# Maturing an antibody Fv against an OmpR-family response regulator

The most distinctive residue of this site is an arginine. It sits on a helix of the target, a DNA-binding response regulator of the OmpR family from Salinibacter ruber, and both antibody chains reach it. Such proteins typically switch genes on or off in two-component signaling. Every structure and every verdict on binding below comes from prediction; nothing was measured.

Target: MNDTQARILLIEGNEVHARATRNCLEKWHDVVLSSSVEEALDRFVPSDFDLLIIDWRLPGESGLSFAHDLQEGLGGEDLPIMMQTSEDRAKYVREAVEAGVDDYVVKPVRCETLRERVALLLEPSPACPQIAL

Starting Fv, VH then VL: VH: EVQLQESGPSLVKPSQTLSLTCSVTGDPINIRLYSWIRKFPGNKLEYMGYIFKYGGTGYHPSLKSRISITRDTSKNQHYLQLSSVTTEDTATYYCANLHFDYWGEGTLVTVSA VL: DIVLTQSPATLSVTPGDSVSLSCRASQSVEDELHWYQQKSHESPRLLIKYASTLESGIPSRFSGSGSGTDFTLSINSVETEDFGMYFCQQTDDFPLTFGGGTKLEIK

The two are predicted to dock like this:
Amino acid sequence: MNDTQARILLIEGNEVHARATRNCLEKWHDVVLSSSVEEALDRFVPSDFDLLIIDWRLPGESGLSFAHDLQEGLGGEDLPIMMQTSEDRAKYVREAVEAGVDDYVVKPVRCETLRERVALLLEPSPACPQIAL
Amino acid sequence: EVQLQESGPSLVKPSQTLSLTCSVTGDPINIRLYSWIRKFPGNKLEYMGYIFKYGGTGYHPSLKSRISITRDTSKNQHYLQLSSVTTEDTATYYCANLHFDYWGEGTLVTVSA
Amino acid sequence: DIVLTQSPATLSVTPGDSVSLSCRASQSVEDELHWYQQKSHESPRLLIKYASTLESGIPSRFSGSGSGTDFTLSINSVETEDFGMYFCQQTDDFPLTFGGGTKLEIK
């Protein structure tokens, strides 16, 4: 049986940061890059992916706003969301959690740490009985 | 209504590891982040760190070398470990939610030979 | 670390008095300042969130004001159940920090 490879949507407006993040993950996962929420949605639907990694500050719709939209339930409610951002204040972590973000990682992050945090989000979660899959 | 409860040993010897459990009941599905806080003798409160429901953590810089926060999602529990304790770690330990509107009852841990 | 300085350390009053407790931050925390009451053998109880918003179930004799670095908790006509410790907390930046507390005690 082949290794299970996750499909990760990475939305990052900075090309250097986007490439660095993909380089950390691409040996283990299929990482699809987009520079904005709008570009990603022109080509994909959230259900195509096992994980979203998104920056807060993006051209167009912000990462926070998009996380909130997915929380409202259009095909993305089951998609784990990692916010990867330069915003490091406690108030921003709180705002992200309220928008439905599942992990918050402050750039720069070491590749080893990023891979560990991604693995945590990709683990099957034992859930209460009302979660049917 | 969400309820939090700390449990663990009330007495720990110096150099040992302090281990506590926070048990969460009462429909925690909307709580995505939990925190540990301690209150020293003399009424000083210190924020220790947090854990996301899915395992990501952040720690107070002064504790980073000694602290570990973990979880077991199937039990609705999260755990505090603090290694190499000294008498300066004697405190009442609390768990709380993101907004600090739910707190556990607290558990006093005394570090003494 | 953002230091929160509470004053006075102890405030002795008679029930029915009105009081103000001060919390000053070492740098601006905007409105990310919260107030807690802690009675003996109890957990902290959130009173005021975001400087001035009364938490549900808290009596209206409690109010908060201020922004930036200078914050006040006011208790209008202190009742006997109000005696205990009062802490401020900032949630603007990590590490989250608490003030040293004000003890409200009966005169």
């Amino acid at each position: 049986m082949n290794d299970t490879q996750a499909r990760i949507l990475l939305i990052e407006g900075n090309e250097v940061h986007a490439r660095a993040t993909r380089n950390c993950l691409e040996k283990w996962h299929d990482v699809v890059l987009s520079s904005s929420v709008e570009e990603a949605l022109d080509r994909f639907v959230p259900s195509d992916f096992d994980l979203l990694i998104i920056d807060w500050r993006l051209p167009g719709e912000s990462g926070l706003s998009f996380a909130h939209d997915l929380q409202e339930g259009l095909g993305g409610e089951d998609l784990p969301i990692m916010m990867q951002t330069s915003e490091d204040r406690a108030k921003y972590v709180r705002e992200a959690v309220e928008a439905g973000v599942d992990d918050y990682v402050v750039k720069p992050v070491r590749c080893e740490t990023l891979r560990e945090r991604v693995a945590l989000l990709l683990e099957p979660s034992p859930a209460c009985p009302q979660i049917a899959l | 209504e969400v309820q939090l409860q700390e449990s663990g040993p009330s007495l720990v010897k110096p150099s040992q590891t302090l281990s506590l459990t926070c048990s969460v009941t009462g429909d925690p599905i909307n709580i995505r982040l939990y925190s540990w806080i301690r209150k020293f003798p003399g009424n000083k409160l210190e924020y220790m760190g947090y854990i996301f429901k899915y395992g990501g953590t952040g720690y107070h810089p002064s504790l980073k070398s000694r602290i570990s926060i973990t979880r077991d999602t199937s039990k609705n529990q999260h755990y505090l470990q603090l290694s190499s304790v000294t008498t300066e770690d004697t405190a009442t330990y609390y768990c709380a939610n993101l907004h600090f509107d739910y707190w556990g009852e607290g558990t006093l841990v005394t570090v003494s030979a | 670390d953002i230091v929160l300085t509470q004053s006075p350390a102890t405030l002795s009053v008679t029930p029915g008095d009105s009081v103000s407790l001060s919390c000053r931050a070492s740098q601006s925390v905007e409105d990310e300042l919260h107030w807690y009451q802690q009675k003996s053998h109890e957990s902290p109880r959130l009173l005021i969130k975001y400087a001035s918003t009364l938490e549900s179930g808290i009596p209206s004799r409690f109010s908060g004001s201020g922004s930036g670095t200078d914050f006040t908790l006011s208790i209008n006509s202190v009742e006997t159940e109000d005696f205990g410790m009062y802490f401020c907390q900032q949630t603007d930046d990590f590490p989250l920090t608490f003030g040293g507390g004000t003890k409200l005690e009966i005169k």

That arginine is Arg94. Binder residues always carry a VH or VL label, and residues without one belong to the target. Numbering simply runs along each chain, so it is not a standard antibody scheme.

In the starting model, VL Glu32 forms a salt bridge with Arg94, VL Tyr50 hydrogen-bonds to it, and VH Leu98 rests against it. The VL side of the site is mostly basic, with Arg89 and Lys91 nearby. The VH side has an acidic stretch, Asp102 and Asp103, beside apolar Val97 and Leu121. VH Phe52 covers much of that stretch, while VH Arg32 pairs with Asp102 and VH Arg71 with Glu123.

Each variant is compared with the incumbent, the best design so far. At first, that is the starting Fv.

## VH Y54I with VL D92H

This variant is computed to be strongly unfavorable, so the incumbent stays. VH Tyr54, in CDR-H2, lies against Asp102 and Leu121. VL Asp92, in CDR-L3, forms a salt bridge with Arg89 and backbone hydrogen bonds with Ala90 and Lys91. The model finds no dependable placement for either new side chain. Histidine can carry positive charge, which may suit this basic corner poorly, but the pair does not show which mutation does the harm.

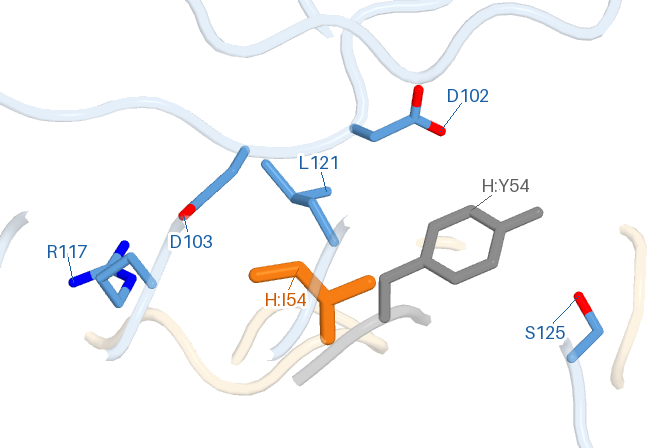
Close-up of VH Y54I, old side chain gray and new one orange, with the target's Asp102, Asp103, Arg117, Leu121 and Ser125 in blue. In every panel, a dashed line is a polar contact in that particular model; the description keeps to bonds found in a majority of the models.

## VL F94L

The predicted effect of this single mutation is strongly negative, and the incumbent is unchanged. VL Phe94, in CDR-L3, lies against Ala90 and Val93 on the target helix. Leucine is also apolar, yet its position in the model is unreliable. Losing the broad aromatic ring probably costs packing here.

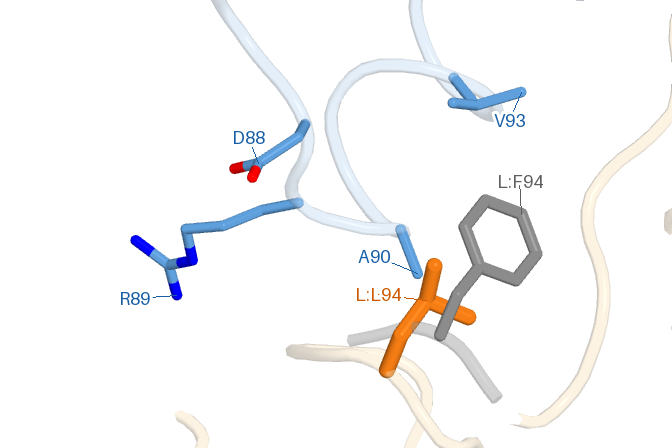
Close-up of VL F94L with the target's Asp88, Arg89, Ala90 and Val93.

## VH G56D with VL T91N

Together these mutations are computed to be strongly unfavorable; neither is kept. VH Gly56, in CDR-H2, makes only marginal contact with Asp103, Arg117 and Leu120. VL Thr91 shares a backbone-to-backbone hydrogen bond with Lys91. Neither replacement settles into a trustworthy position. A side chain where glycine had none may crowd the CDR-H2 contact, though the blame cannot be divided.

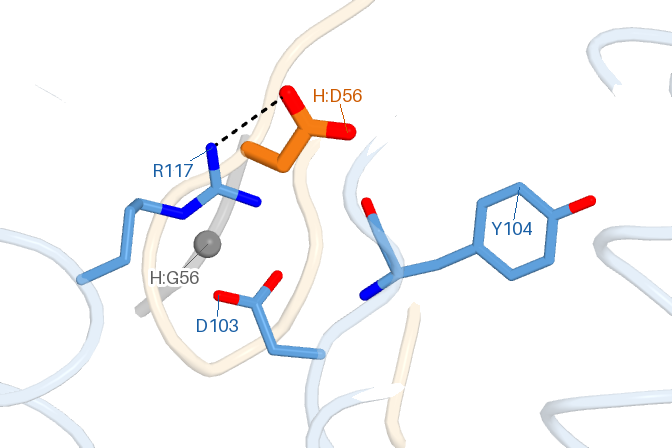
Close-up of VH G56D with the target's Asp103, Tyr104 and Arg117.

## VH H99D

A large negative effect is predicted, and the incumbent holds. VH His99, in CDR-H3, hydrogen-bonds to Glu98 and lies against it. Aspartate instead brings a negative charge close to that negative residue. Repulsion between like charges is the likely reason.

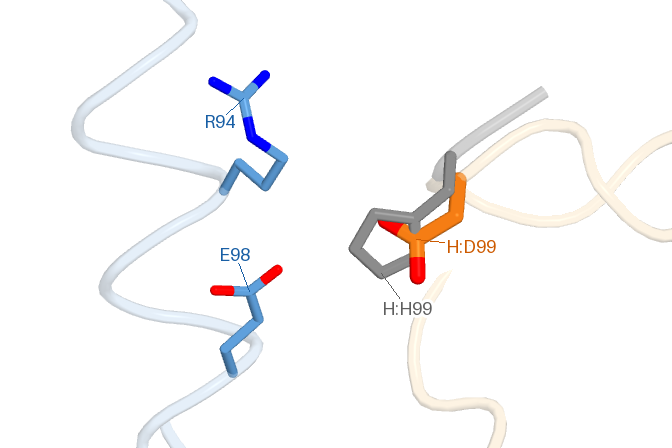
Close-up of VH H99D with the target's Arg94 and Glu98.

## VH L33I with VL F94L

This variant, too, is computed to be strongly unfavorable and is set aside. VH Leu33, in CDR-H1, only grazes Val93 and Val97, while VL Phe94 is the aromatic contact to Ala90 and Val93. Both new side chains are placed without confidence. F94L is predicted to be just as harmful alone, so it may account for this result, which leaves L33I essentially untested.

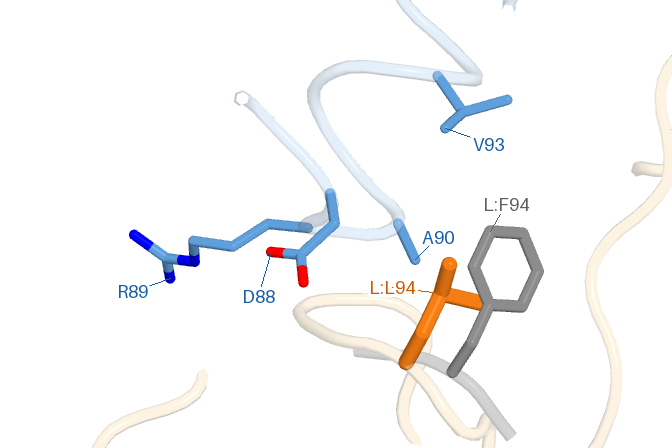
Close-up of VL F94L, here paired with VH L33I, with the target's Asp88, Arg89, Ala90 and Val93.

## VL D93E

This mutation is computed to be favorable, and the variant becomes the incumbent. VL Asp93, in CDR-L3, sits close to Asp88, a neighbor of the same charge. Glutamate keeps the charge but is longer, and now lightly touches Arg89 and Ala90 instead. Easing the repulsion from Asp88 may explain the gain, which comes even though VH Arg32 loses its hydrogen bond to Gln71.

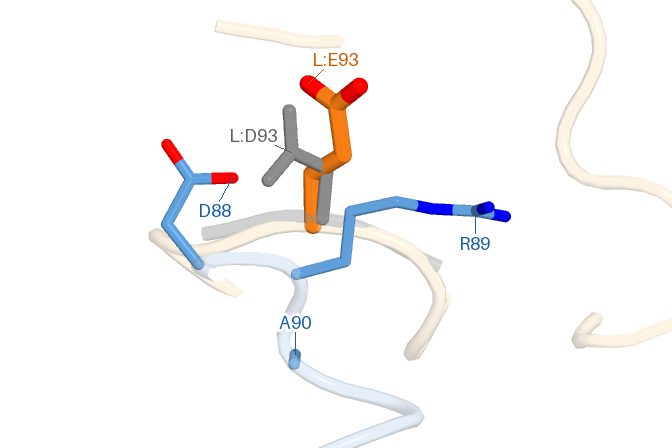
Close-up of VL D93E with the target's Asp88, Arg89 and Ala90.

## VH G58S with VL D92L

For this pair the predicted effect is positive, and both mutations join D93E in the new incumbent. VL Asp92 gives up its salt bridge with Arg89. Leu92 keeps the backbone hydrogen bonds with Ala90 and Lys91 and adds side-chain packing against Lys91. VH Tyr50 now also lies against Val93, and VL Phe94 against Arg89. VH residue 58 has no steady target contact before or after. The added apolar packing plausibly helps, but the two mutations are not separated.

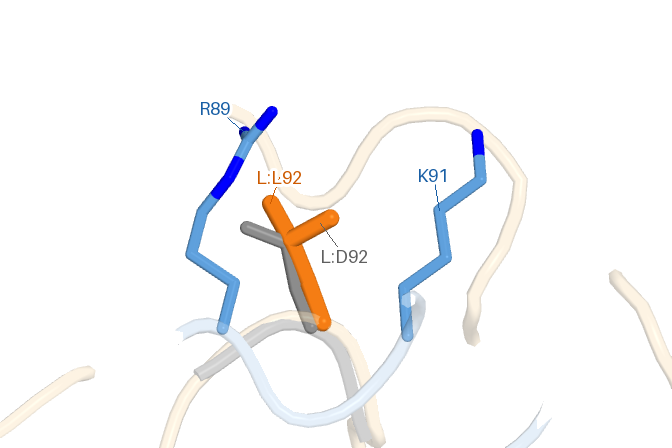
Close-up of VL D92L with the target's Arg89 and Lys91.

## VH H99W

Tryptophan at this position is computed to be unfavorable, and the incumbent remains. VH His99 lies against Arg94 and Glu98 and hydrogen-bonds to Glu98. Trp99 keeps the Arg94 contact and gains Val93, but loses Glu98 altogether. Around it, VH Tyr50 loses Val93, and VH Leu98 loses both Arg94 and Val97. The larger ring system probably displaces neighbors that were already well used.

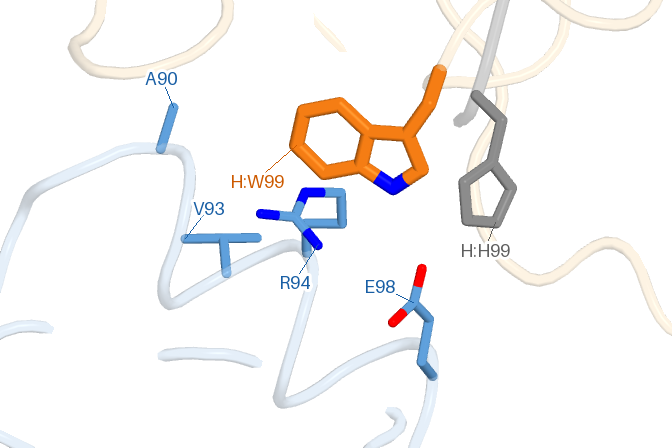
Close-up of VH H99W with the target's Ala90, Val93, Arg94 and Glu98.

## VH Y54R

The predicted effect is positive, and Y54R is carried forward with D93E, G58S and D92L. VH Tyr54 touches Asp102 and Leu121. Arg54 keeps both contacts, adds Pro80, and its side chain hydrogen-bonds to the backbone of Leu121 and Glu123. A long, positively charged side chain likely suits this edge, where Asp102 is acidic and backbone groups are within reach.

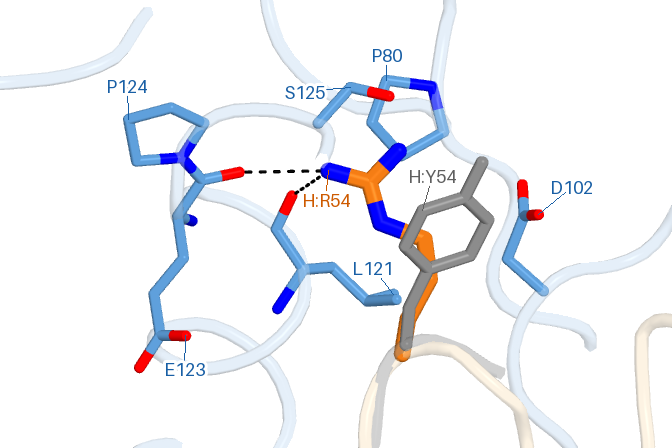
Close-up of VH Y54R with the target's Pro80, Asp102, Leu121, Glu123, Pro124 and Ser125.

## VH F52K

Lysine here is computed to be strongly unfavorable, so the incumbent stands. VH Phe52, in CDR-H2, lies against Val97, Asp102, Asp103 and Tyr104. Lysine might be expected to welcome two aspartates, yet the model cannot place it reliably. The lost aromatic surface probably outweighs any attraction between charges.

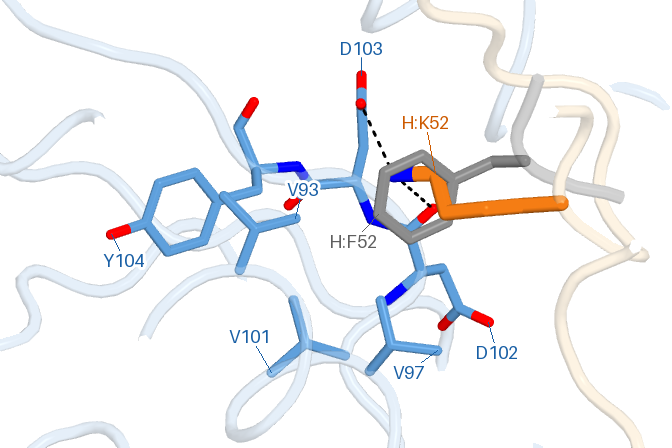
Close-up of VH F52K with the target's Val93, Val97, Val101, Asp102, Asp103 and Tyr104.

## VH Y50R with VH G55H

The predicted effect of this pair is strongly negative, and neither mutation is retained. VH Tyr50, in CDR-H2, lies against Val93, and VH Gly55 brushes Leu120. Neither new side chain has a believable position. Replacing an aromatic residue with a charged one beside a valine is a plausible cost, but the histidine could equally contribute.

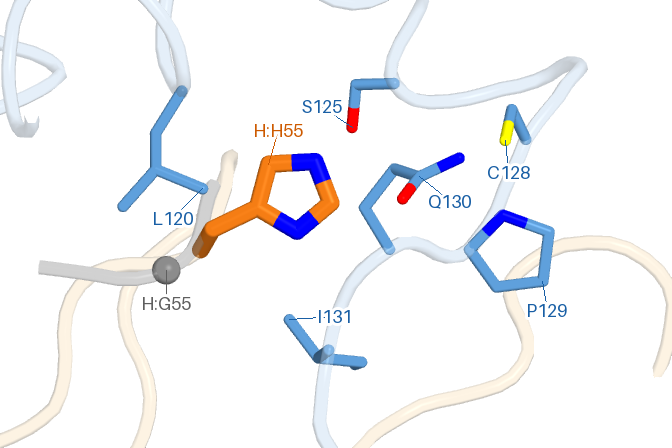
Close-up of VH G55H with the target's Leu120, Ser125, Cys128, Pro129, Gln130 and Ile131.

## VH F52N

Asparagine at position 52 is computed to be strongly unfavorable; the incumbent keeps its phenylalanine. This time the contacts can be read. The Asn52 side chain hydrogen-bonds to Asp103 and to the backbone of Asp102, but the packing of Phe52 is gone. VH Arg32 also loses its salt bridge with Asp102 and its contact with Gly100, and VH Arg54 loses its hydrogen bond to the Glu123 backbone. New polar contacts apparently do not replace the aromatic packing.

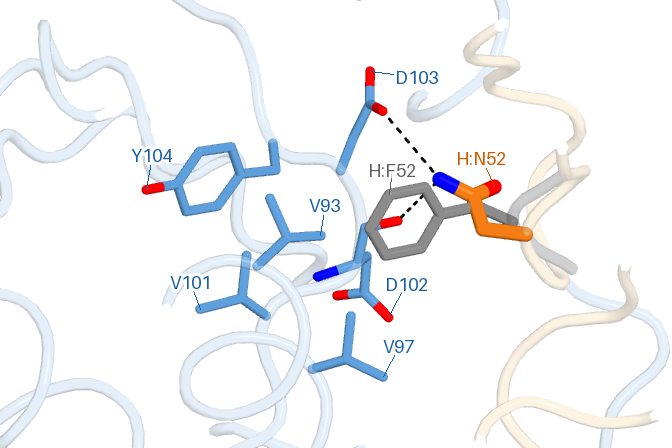
Close-up of VH F52N with the target's Val93, Val97, Val101, Asp102, Asp103 and Tyr104.

## VH R54K with VL Y50G

This variant is computed to be about neutral, so the incumbent is not replaced. VH Lys54 still lies against Asp102 and Leu121, but loses Pro80 and both backbone hydrogen bonds. VL Tyr50, in CDR-L2, hydrogen-bonds to Arg94 and rests against it; glycine makes no steady contact. So much lost contact for so little change is not explained by the interface, and opposing effects could be hidden in the pair.

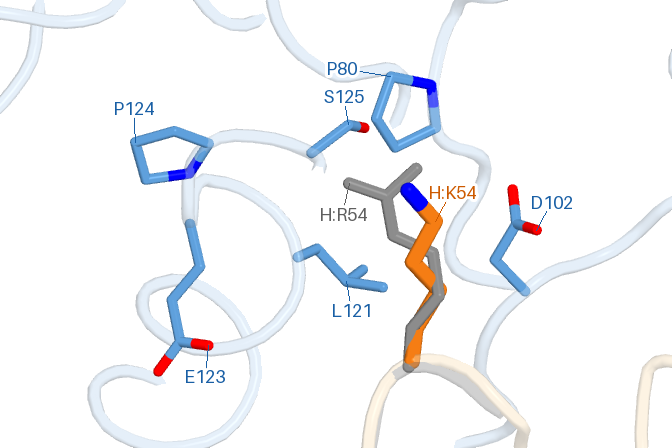
Close-up of VH R54K with the target's Pro80, Asp102, Leu121, Glu123, Pro124 and Ser125.

## VH Y50V with VL L92D

A large negative effect is predicted, and the incumbent stays. VH Tyr50 supplies the contact to Val93. L92D restores the starting residue, giving up the packing of VL Leu92 against Lys91. Neither side chain is placed dependably. Valine is smaller than tyrosine and may leave Val93 poorly covered, but the variant does not isolate either mutation.

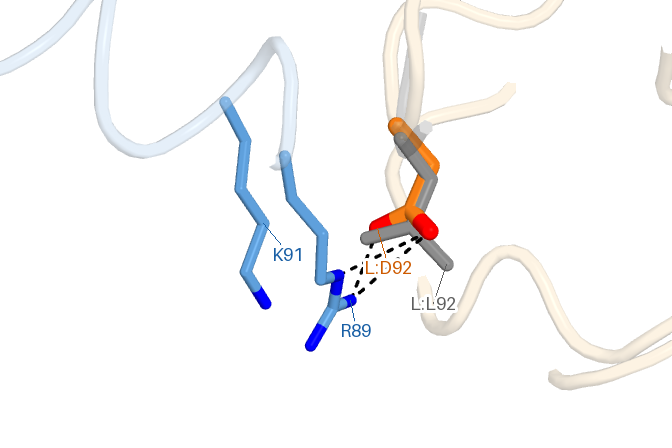
Close-up of VL L92D with the target's Arg89 and Lys91.

## VH L98Y

The predicted effect is close to nil, and the incumbent keeps leucine. VH Leu98, in CDR-H3, lies against Arg94 and Val97. Tyr98 retains Val97 but not Arg94. Tyrosine's ring can still offer apolar surface to the valine, which may be why the swap is tolerated.

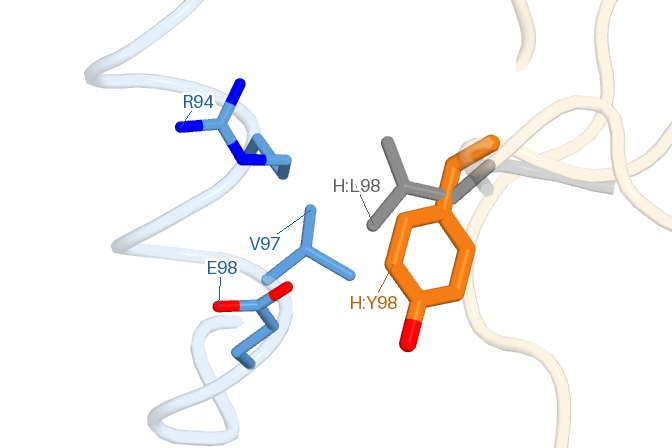
Close-up of VH L98Y with the target's Arg94, Val97 and Glu98.

## VH Y50R with VL L92F

Together these are computed to be strongly unfavorable, and the incumbent is unchanged. VH Arg50 loses Val93 and sits near Arg117, a residue of like charge. VL Phe92 keeps the backbone hydrogen bonds and the Lys91 contact and adds Arg89, though VL Phe94 loses its own contact with Arg89. Charge repulsion at VH 50 is the more visible problem, but this remains an inference from a pair.

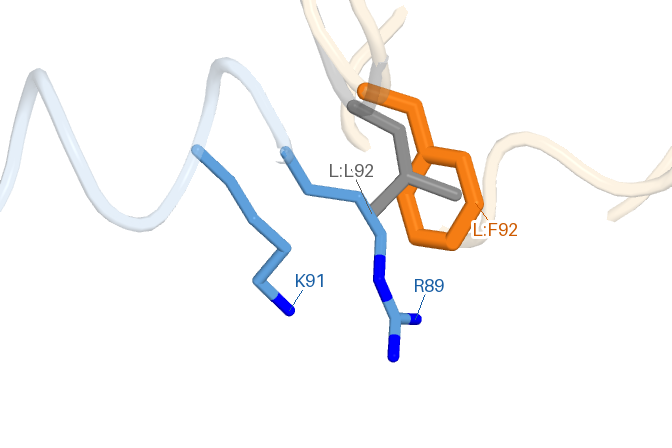
Close-up of VL L92F with the target's Arg89 and Lys91.

## VH G56I with VH T57F

The predicted effect is strongly negative, and neither mutation is adopted. VH Gly56 and VH Thr57 make only marginal contacts, chiefly near Arg117. Ile56 still just grazes Arg117, and Phe57 reaches nothing steadily. Meanwhile VH Tyr50 loses Val93, VH Phe52 loses Tyr104, and VH Arg71 loses its salt bridge with Glu123. Added bulk in this loop probably disturbs better contacts nearby.

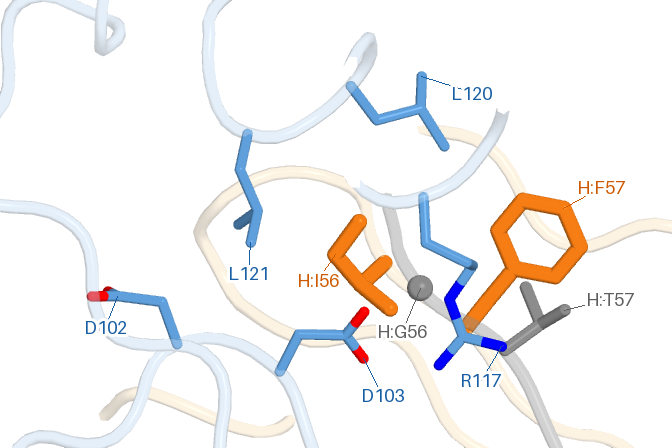
Close-up of VH G56I and T57F with the target's Asp102, Asp103, Arg117, Leu120 and Leu121.

## The best design

The overall best carries VH Y54R and G58S with VL D92L and D93E, and is computed to be far more favorable than the starting Fv.

Final Fv, VH then VL: VH: EVQLQESGPSLVKPSQTLSLTCSVTGDPINIRLYSWIRKFPGNKLEYMGYIFKRGGTSYHPSLKSRISITRDTSKNQHYLQLSSVTTEDTATYYCANLHFDYWGEGTLVTVSA VL: DIVLTQSPATLSVTPGDSVSLSCRASQSVEDELHWYQQKSHESPRLLIKYASTLESGIPSRFSGSGSGTDFTLSINSVETEDFGMYFCQQTLEFPLTFGGGTKLEIK

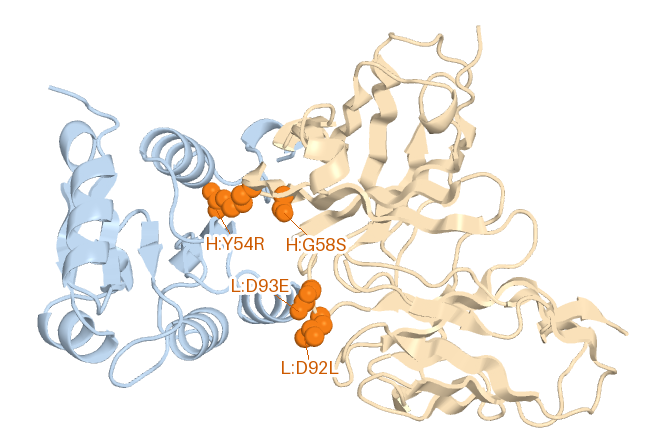
The whole final complex, target pale blue and binder pale orange, with the side chains that differ from the start as orange spheres.

## What this target wants from a binder

The predictions favor an aromatic residue at VH 52, against Val97 and the Asp102 to Tyr104 stretch; lysine and asparagine both fare far worse. They likewise favor phenylalanine at VL 94, over Ala90 and Val93. Tyrosine at VH 50 looks valuable beside Val93, although arginine and valine were tried there only in company.

At VH 54, a long basic side chain is favored near Asp102 and Leu121. Arginine improves on tyrosine, and lysine may serve, since its only variant is neutral but paired. VH 98 accepts leucine or tyrosine against Val97. VH 99 favors histidine beside Glu98, over both a negative charge and a much bulkier ring.

On the VL side, glutamate is favored over aspartate at 93, near Asp88 and Arg89. Leucine at 92 appears to help by packing against Lys91 while the backbone hydrogen bonds persist, though it arrived with G58S. The acidic VL Glu30 and Glu32 suit Lys91 and Arg94 on charge grounds, but neither was varied.

What to avoid follows from the same map: like charges facing Glu98 and probably Arg117, polar replacements for the aromatic at VH 52, and, more tentatively, added side chains at VH 56, where both variants carried a second mutation. Contact lists are guides, not guarantees: a design can lose several contacts with little predicted change.